The target was a thioesterase family protein.

Target sequence: MTDLPPISPLPQLGAVYDGWFNFPVRVYPHHTDYAGVVWHGSYINWMESARVECLRSVGISFEDLVAAGVNLPVVNLSIRYHLPAKMGDDVIVMTKLQNPEKLRLNWAYQIRTENDLCVTALVTLVAVDMEKNKILRTLPSSLVGAIARLVGNDITPN

Starting binder sequence: MEVRRFTQDLPGRAQGVLEAFARAVDAQPPPLNDEIEIEINARVVEEDGRLRADAVVRIRPRPQ

Co-folded model of the target and the binder:
Amino acid sequence: MTDLPPISPLPQLGAVYDGWFNFPVRVYPHHTDYAGVVWHGSYINWMESARVECLRSVGISFEDLVAAGVNLPVVNLSIRYHLPAKMGDDVIVMTKLQNPEKLRLNWAYQIRTENDLCVTALVTLVAVDMEKNKILRTLPSSLVGAIARLVGNDITPN
Amino acid sequence: MEVRRFTQDLPGRAQGVLEAFARAVDAQPPPLNDEIEIEINARVVEEDGRLRADAVVRIRPRPQ
């Protein structure tokens, strides 16, 4: 019969390595173009899912933010596509919230397969009052608490 | 290296910014492959109470 090596277990959702939150993705056909290569928009969607799950892991759901009248739109996006991921790949979307600067939420991303770094990115969000469509001058207390929990994990004195 | 630039008006709601970024990425760069690297920098700009997305797409051969 077949003599295959053991298959490594898939990465666990929310596992943290060196301060990075992990969001595993299996590449399905709908993520790819005709050649089976992951298209640009799939990475952006995965990055959004990753930060949503990261915030959820520290007690913030987007539905609760919306119920509180708060949205977190993207206002700056820097993406570098180094190597393509392909249909059937196991991909890890790694994200880390950097220290906030003036009310900006800067999310760093690395998107990897087992052997390759496919994408690096930096995504900046701001908190907006949904009724007034204006940037909040103070962050909701729940969001401040979540940020403190995430940044504390990201800060390493060494 | 090839540089492409574009600007797109946003509908004035927060979700529209992400949609504009997605369309900017999808509409401009070539399909990804092993022979090129692509860098996209996009930002929201506000002028006279209107929002727009400005983006720059840089395409270069991947180093061997």
């Amino acid at each position: 019969m077949t003599d295959l090596p053991p298959i490594s277990p898939l990465p666990q959702l929310g596992a943290v390595y060196d301060g990075w939150f992990n969001f595993p993705v299996r590449v399905y056909p709908h993520h790819t173009d005709y050649a089976g290569v992951v298209w640009h928009g799939s990475y952006i969607n995965w990055m959004e899912s990753a930060r949503v799950e990261c915030l959820r892991s520290v007690g913030i759901s987007f539905e609760d933010l919306v119920a509180a009248g708060v949205n977190l739109p993207v206002v700056n996006l820097s993406i570098r596509y180094h190597l393509p991921a392909k249909m059937g790949d196991d991909v890890i979307v790694m994200t880390k919230l950097q220290n906030p600067e003036k009310l900006r939420l800067n999310w760093a991303y690395q998107i990897r397969t087992e052997n390759d770094l496919c994408v690096t990115a930096l995504v900046t969000l701001v908190a907006v009052d949904m009724e007034k469509n204006k940037i909040l001058r103070t962050l909701p207390s729940s969001l401040v608490g979540a940020i403190a929990r995430l940044v504390g994990n990201d800060i390493t004195p060494n | 290296m090839e540089v492409r630039r574009f600007t797109q008006d946003l509908p004035g709601r927060a979700q529209g910014v992400l949609e504009a970024f997605a369309r900017a990425v999808d509409a401009q760069p070539p399909p990804l492959n092993d022979e090129i690297e692509i860098e996209i920098n996009a930002r929201v700009v506000e002028e006279d109470g209107r929002l727009r997305a400005d983006a720059v797409v840089r395409i270069r051969p991947r180093p061997q």

All structures and binding effects here are model predictions, and experiments might show something different.

The first trial made one swap in the binder, L32K, and the predicted outcome for binding was a decline. The loop leucine had rested against target H40 and Y81. Lysine gave up both rings for a salt bridge with target D33, which suggests that a charge pair was a poor substitute for nonpolar contact here. The starting design remained the baseline.

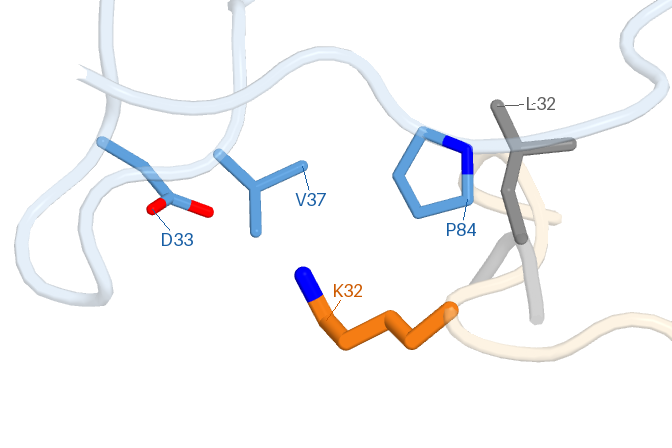
Binder swap L32K near target D33, V37 and P84, with the old binder laid onto the new pose, the old side chain gray, the new one orange and target residues blue. Each close-up shows one of several predicted models, with close polar atoms joined by dashes; the text counts only contacts that most of the models share.

Trial 2 paired E19K with D26L: a large predicted improvement. Neither helix position held a steady target contact afterward, and beforehand only D26 had grazed target H40. Elsewhere, binder R13 gained a backbone hydrogen bond to target N133, and binder N41 settled against target S78. The contacts did not readily explain so large a gain, and neither swap could be credited alone. Both entered the baseline.

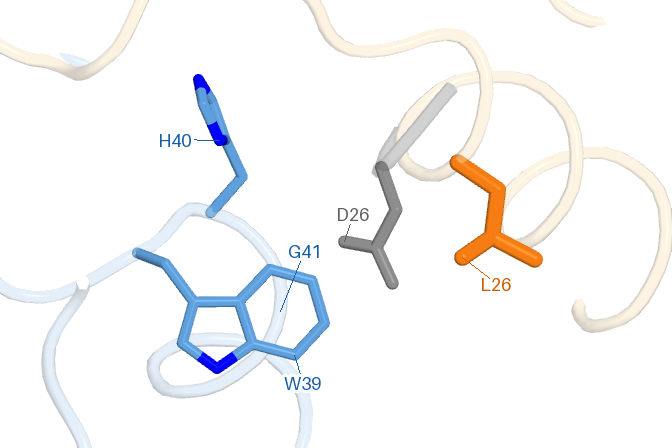
Binder swap D26L beside target W39, H40 and G41.

With G12E and V44I swapped in for trial 3, the design ended up a weaker binder in the prediction. Strand residue V44 had shared a backbone hydrogen bond with target V75. Isoleucine still touched V75 and reached target I135, but lost that bond. In the binder's loop, E12 made a backbone hydrogen bond to target N71, while the pose shifted and R13 left target N133. Disturbed strand pairing may have contributed, and neither swap was kept.

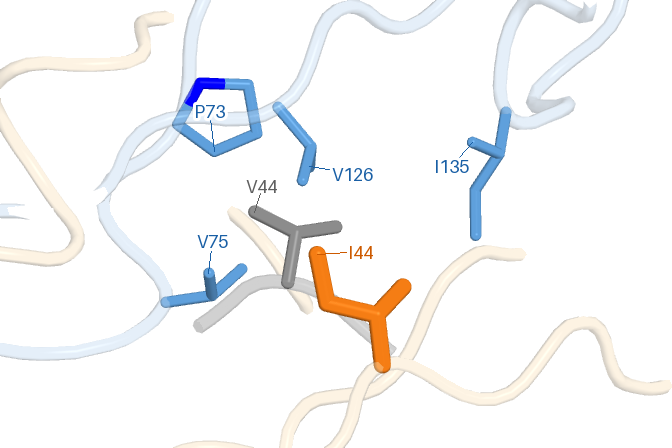
Binder swap V44I among target P73, V75, V126 and I135, with the old binder laid onto the new pose.

In brief, the prediction for R13S with R62H in trial 4 was far worse. Binder R13 had lain along target V128, N133 and K134, whereas the short serine only brushed target N71. Histidine at binder position 62 lost the arginine's faint contact with target H82 and L83. The binder adopted a different pose, plausibly because its loop had lost an anchor at position 13.

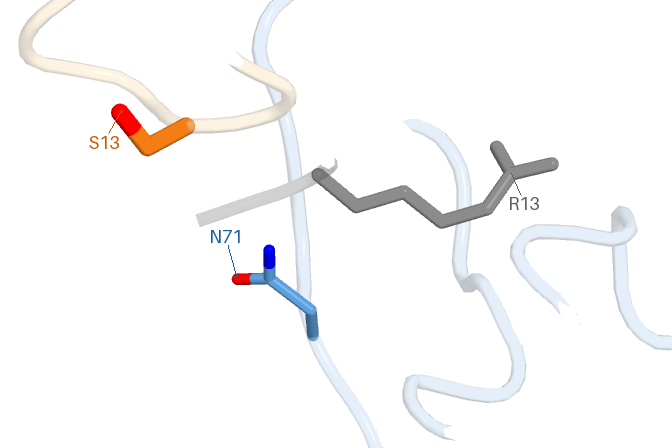
Binder swap R13S near target N71, with the old binder laid onto the new pose.

Trial 5 introduced L32Y alone, and the computed outcome was a steep decline. Leucine had fitted against target H40, Y43 and Y81. Tyrosine met target V37, Y81, L83 and P84 and hydrogen-bonded to Y43 and the V38 backbone. However, the pose shifted, breaking the bonds from binder R13 to target N133 and from binder V17 to target V74. The larger ring appeared to win local contacts at the expense of distant ones.

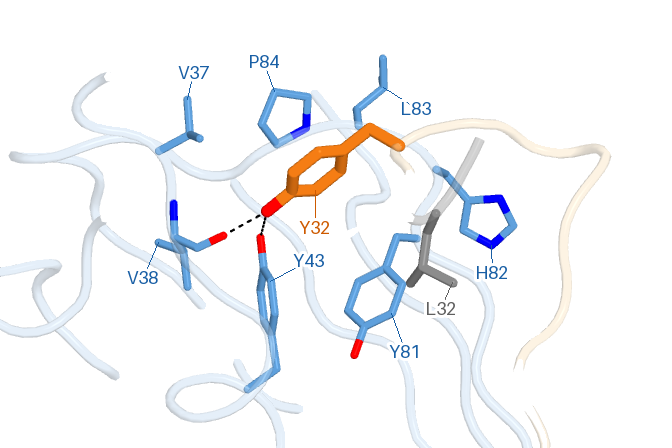
Binder swap L32Y among target V37, V38, Y43, Y81, L83 and P84, with the old binder laid onto the new pose.

Trial 6 combined R13L and P63R: a large predicted impairment. Leucine lay against target F62 instead of the arginine's patch around target N133, and binder position 63 had no lasting contact in either form. As the pose shifted, binder helix residues F21 and V25 parted from target L77 and W39, respectively. A new hydrophobic contact apparently did not make up for these losses.

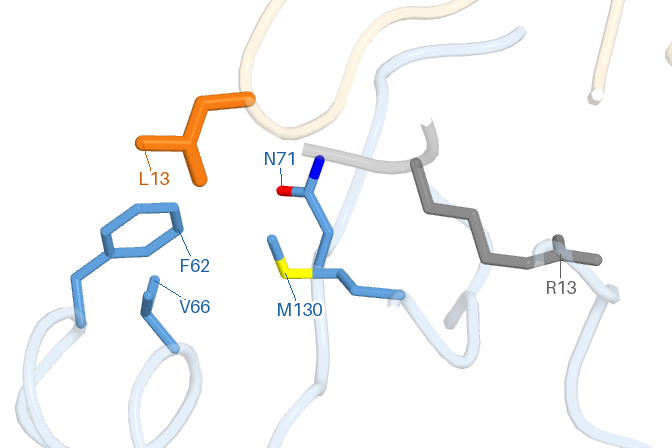
Binder swap R13L near target F62, V66, N71 and M130, with the old binder laid onto the new pose.

Swapping in G16M and I38N for trial 7 left a binder expected to be weaker. Methionine lost the glycine's light contact with target P73 and V74. On the binder strand, asparagine kept the backbone pairing and contact with target Y81 and added a hydrogen bond to target H40, but the distant bonds to target N133 and V74 disappeared. A polar amide may have suited the Y81 ring less well than isoleucine, although the trial did not separate the swaps.

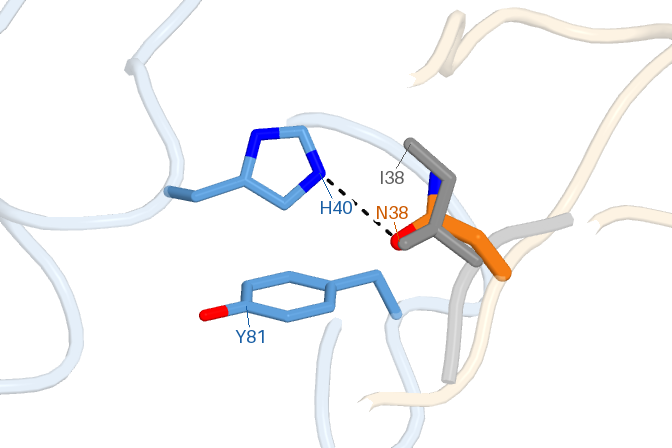
Binder swap I38N beside target H40 and Y81.

Put simply, R13V with D34E in trial 8 was predicted to be far worse. Valine found no steady partner, binder loop position 34 merely traded glancing contacts with target L83 and P84 for one with Y81, and the pose changed. Three shorter replacements for R13 had now accompanied large declines, pointing to a need for reach there, though each came with a second swap.

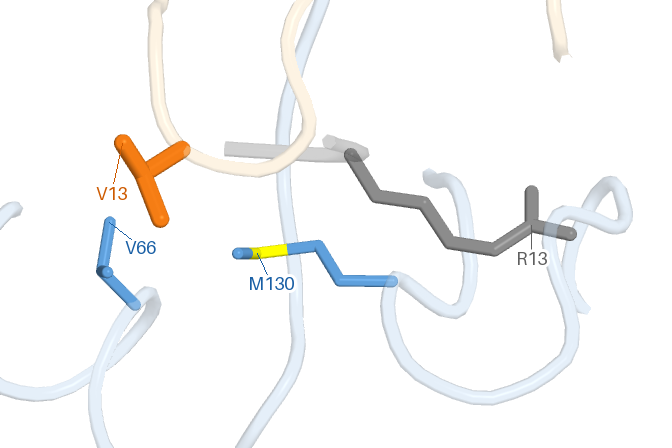
Binder swap R13V near target V66 and M130, with the old binder laid onto the new pose.

Trial 9 made the single swap P29V, and the predicted outcome was an improvement. Both residues leaned on target H40 from a binder loop, but the pose shifted. In the binder helix, V17 released target V74 and V75, while L18 took up contact with both and with target N76. Removing proline's backbone constraint may have let the helix reseat itself. V29 joined the baseline.

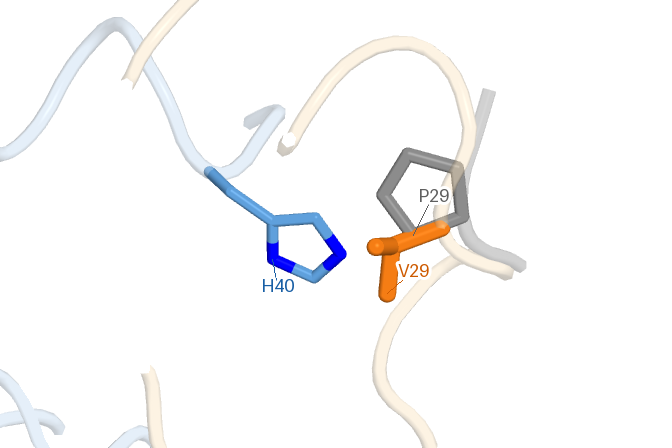
Binder swap P29V beside target H40.

Trial 10 tested L18I against the target: a probable impairment, as modelled. Isoleucine retained target V74 and V75 but no longer reached N76. Along the same helix, binder K19 lost its hydrogen bond to target N45, and binder R23 its snug fit against target G41. Since the two isomers are similarly hydrophobic, the likely cause was shape, as isoleucine branches closer to the backbone.

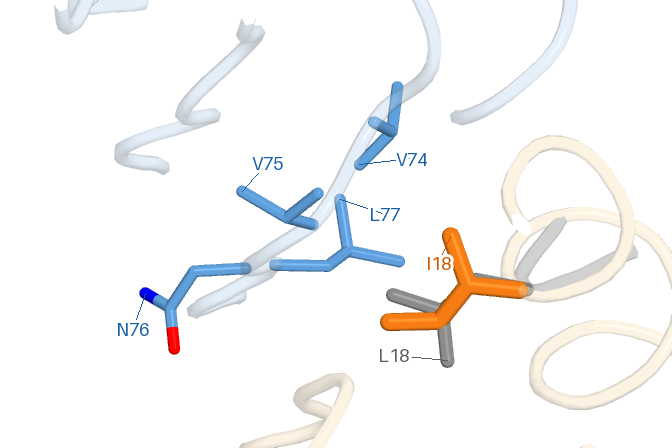
Binder swap L18I beside target V74, V75, N76 and L77.

With V29N and L32W in trial 11, the design ended up a much weaker predicted binder. Asparagine let go of target H40, and neighboring binder P30 lost its backbone hydrogen bond to that histidine. Tryptophan spread across target H40, Y43 and Y81 through P84, bonding to the Y81 backbone. As with tyrosine, a bulky ring at position 32 made more contacts in a poorer design, though the loss at position 29 could also have been responsible.

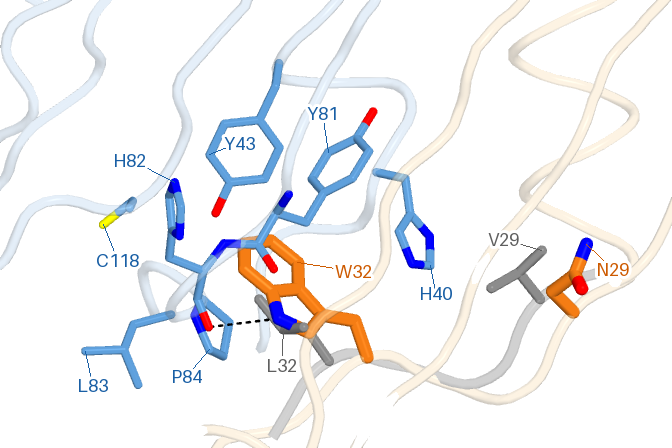
Binder swaps L32W and V29N among target H40, Y43, Y81, H82, L83 and P84.

In a word, the prediction for R23K with R43K in trial 12 was neutral. On the binder helix, K23 preserved the contact with target W39 and the hydrogen bond to N45, exchanging target G41 for I44. On the strand, K43 touched target N76 as arginine had. Long, positive side chains seemed roughly interchangeable here, although binder K19 lost its bond to target N45 and binder V44 its side-chain contact with target V75. The baseline kept both arginines.

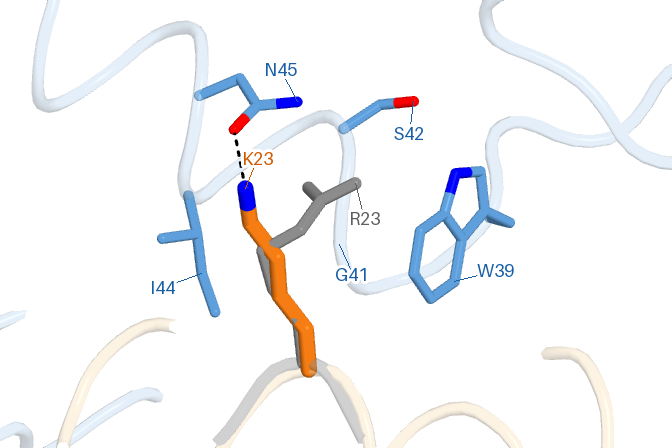
Binder swap R23K near target W39, G41, I44 and N45.

Trial 13 introduced N33M and I38L, and the computed outcome was a large decline. Binder loop position 33 only skimmed target P84 before and after. Leucine at position 38 kept the backbone bond and contact with target Y81 and added target H40. Binder L32 slipped off target L83 and binder K19 lost its bond to target N45, but these small changes did not explain the size of the drop.

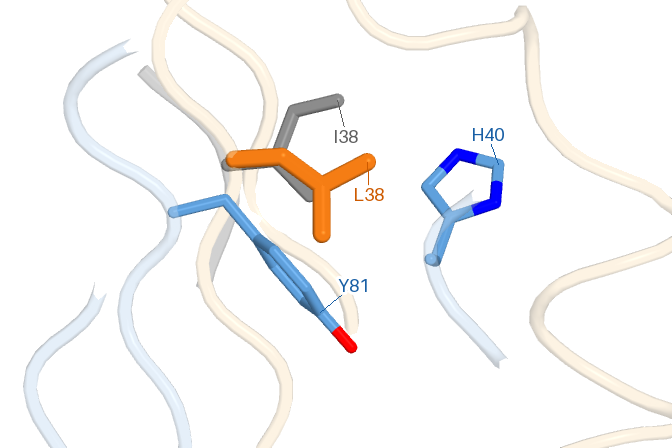
Binder swap I38L beside target H40 and Y81.

Trial 14 tested I40R: a severe predicted impairment. Binder I40 had sat midway along the pairing strand, joined to target I79 by both a backbone hydrogen bond and nonpolar contact. With arginine, the binder could not be placed reliably, so no new contacts could be read. A long, charged side chain was presumably hard to accommodate against this hydrophobic surface.

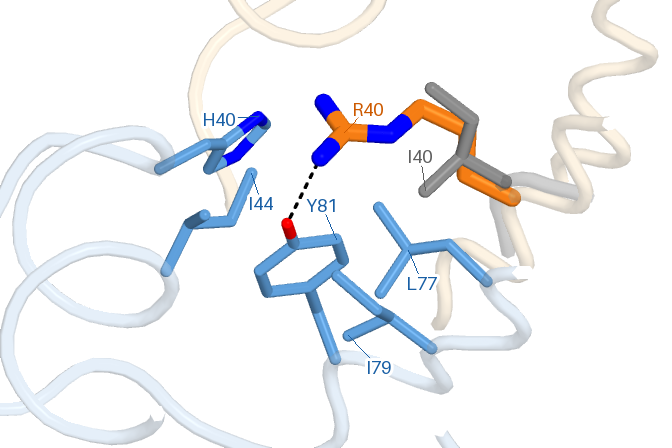
Binder swap I40R with target H40, I44, L77, I79 and Y81.

Swapping in K19E and N33H for trial 15 gave a binder predicted to be stronger. Binder K19 had formed a salt bridge with target E48 and a hydrogen bond to N45. Glutamate, the starting residue, instead paired with target R51 and lay against I44 and V74, despite the nearby negative charge of E48. Binder H33 only grazed target P84, as asparagine had. Elsewhere, binder R13 gained contact with target V128 and I135, and binder Q15 bonded to the target L72 backbone, while binder R23 lost its bond to target G41. The new salt bridge may have helped, but its effect was not isolated. Both swaps entered the baseline.

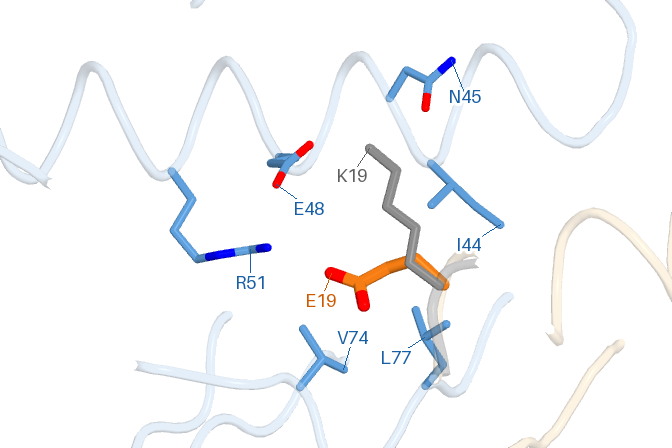
Binder swap K19E among target I44, N45, E48, R51 and V74.

Summed up in a word, R13F with E39D in trial 16 was computed to be neutral. Phenylalanine covered target V128 and I135 as arginine had, adding target V75 and N133, with a backbone hydrogen bond to the latter. On the binder strand, aspartate preserved the salt bridge with target R80. In this pose, size may have mattered more than charge at position 13. The baseline was unchanged.

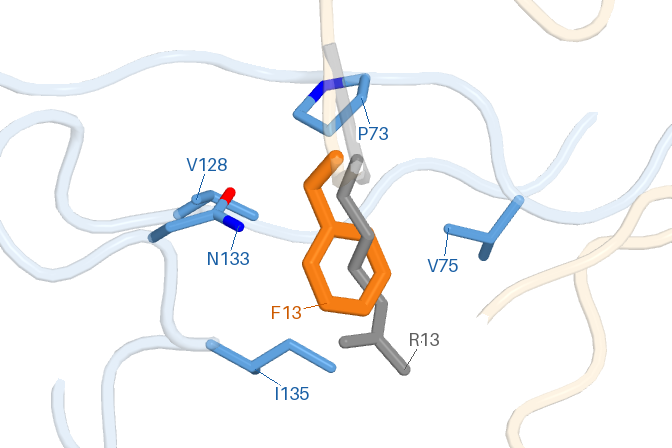
Binder swap R13F among target P73, V75, V128, N133 and I135.

The best design overall came from trial 15 and differed from the start by D26L, P29V and N33H, position 19 having returned to glutamate. It was predicted to bind far better than the start, with a confidently modelled interface.

Final binder sequence: MEVRRFTQDLPGRAQGVLEAFARAVLAQVPPLHDEIEIEINARVVEEDGRLRADAVVRIRPRPQ

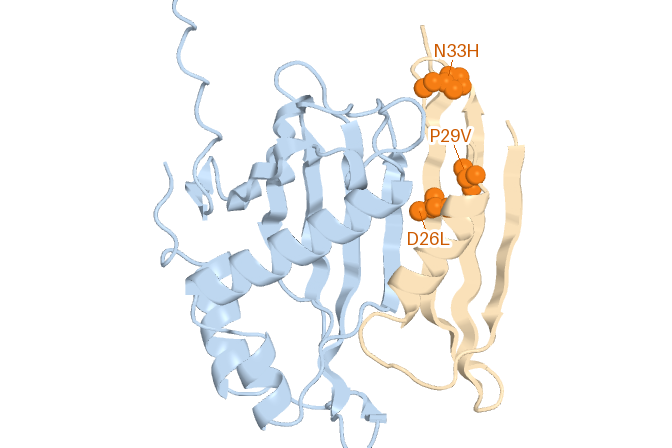
The final complex, with the target pale blue, the binder pale orange and the side chains that differ from the start as orange spheres.

For this target, the predictions favored a binder strand whose I38, I40, A42 and V44 paired backbone to backbone with target Y81, I79, L77 and V75, respectively. Designs with isoleucine at 38 and 40 and valine at 44 fared best, while either acidic residue at 39 served target R80. On the binder helix, the favored arrangement had leucine at 18 against target V74 through N76, glutamate at 19 near target R51, arginine or lysine at 23 by target W39 and N45, and leucine at 26 against target H40 and Y81.

In the binder loops, the predictions favored arginine or phenylalanine at 13 to reach target V128 and I135, valine at 29 beside target H40, and leucine at 32 against target Y81, L83 and P84. Single swaps argued against lysine or tyrosine at 32, isoleucine at 18 and arginine at 40. Paired swaps argued, less directly, against shorter side chains at 13, asparagine at 29, tryptophan at 32, asparagine or leucine at 38, and isoleucine at 44.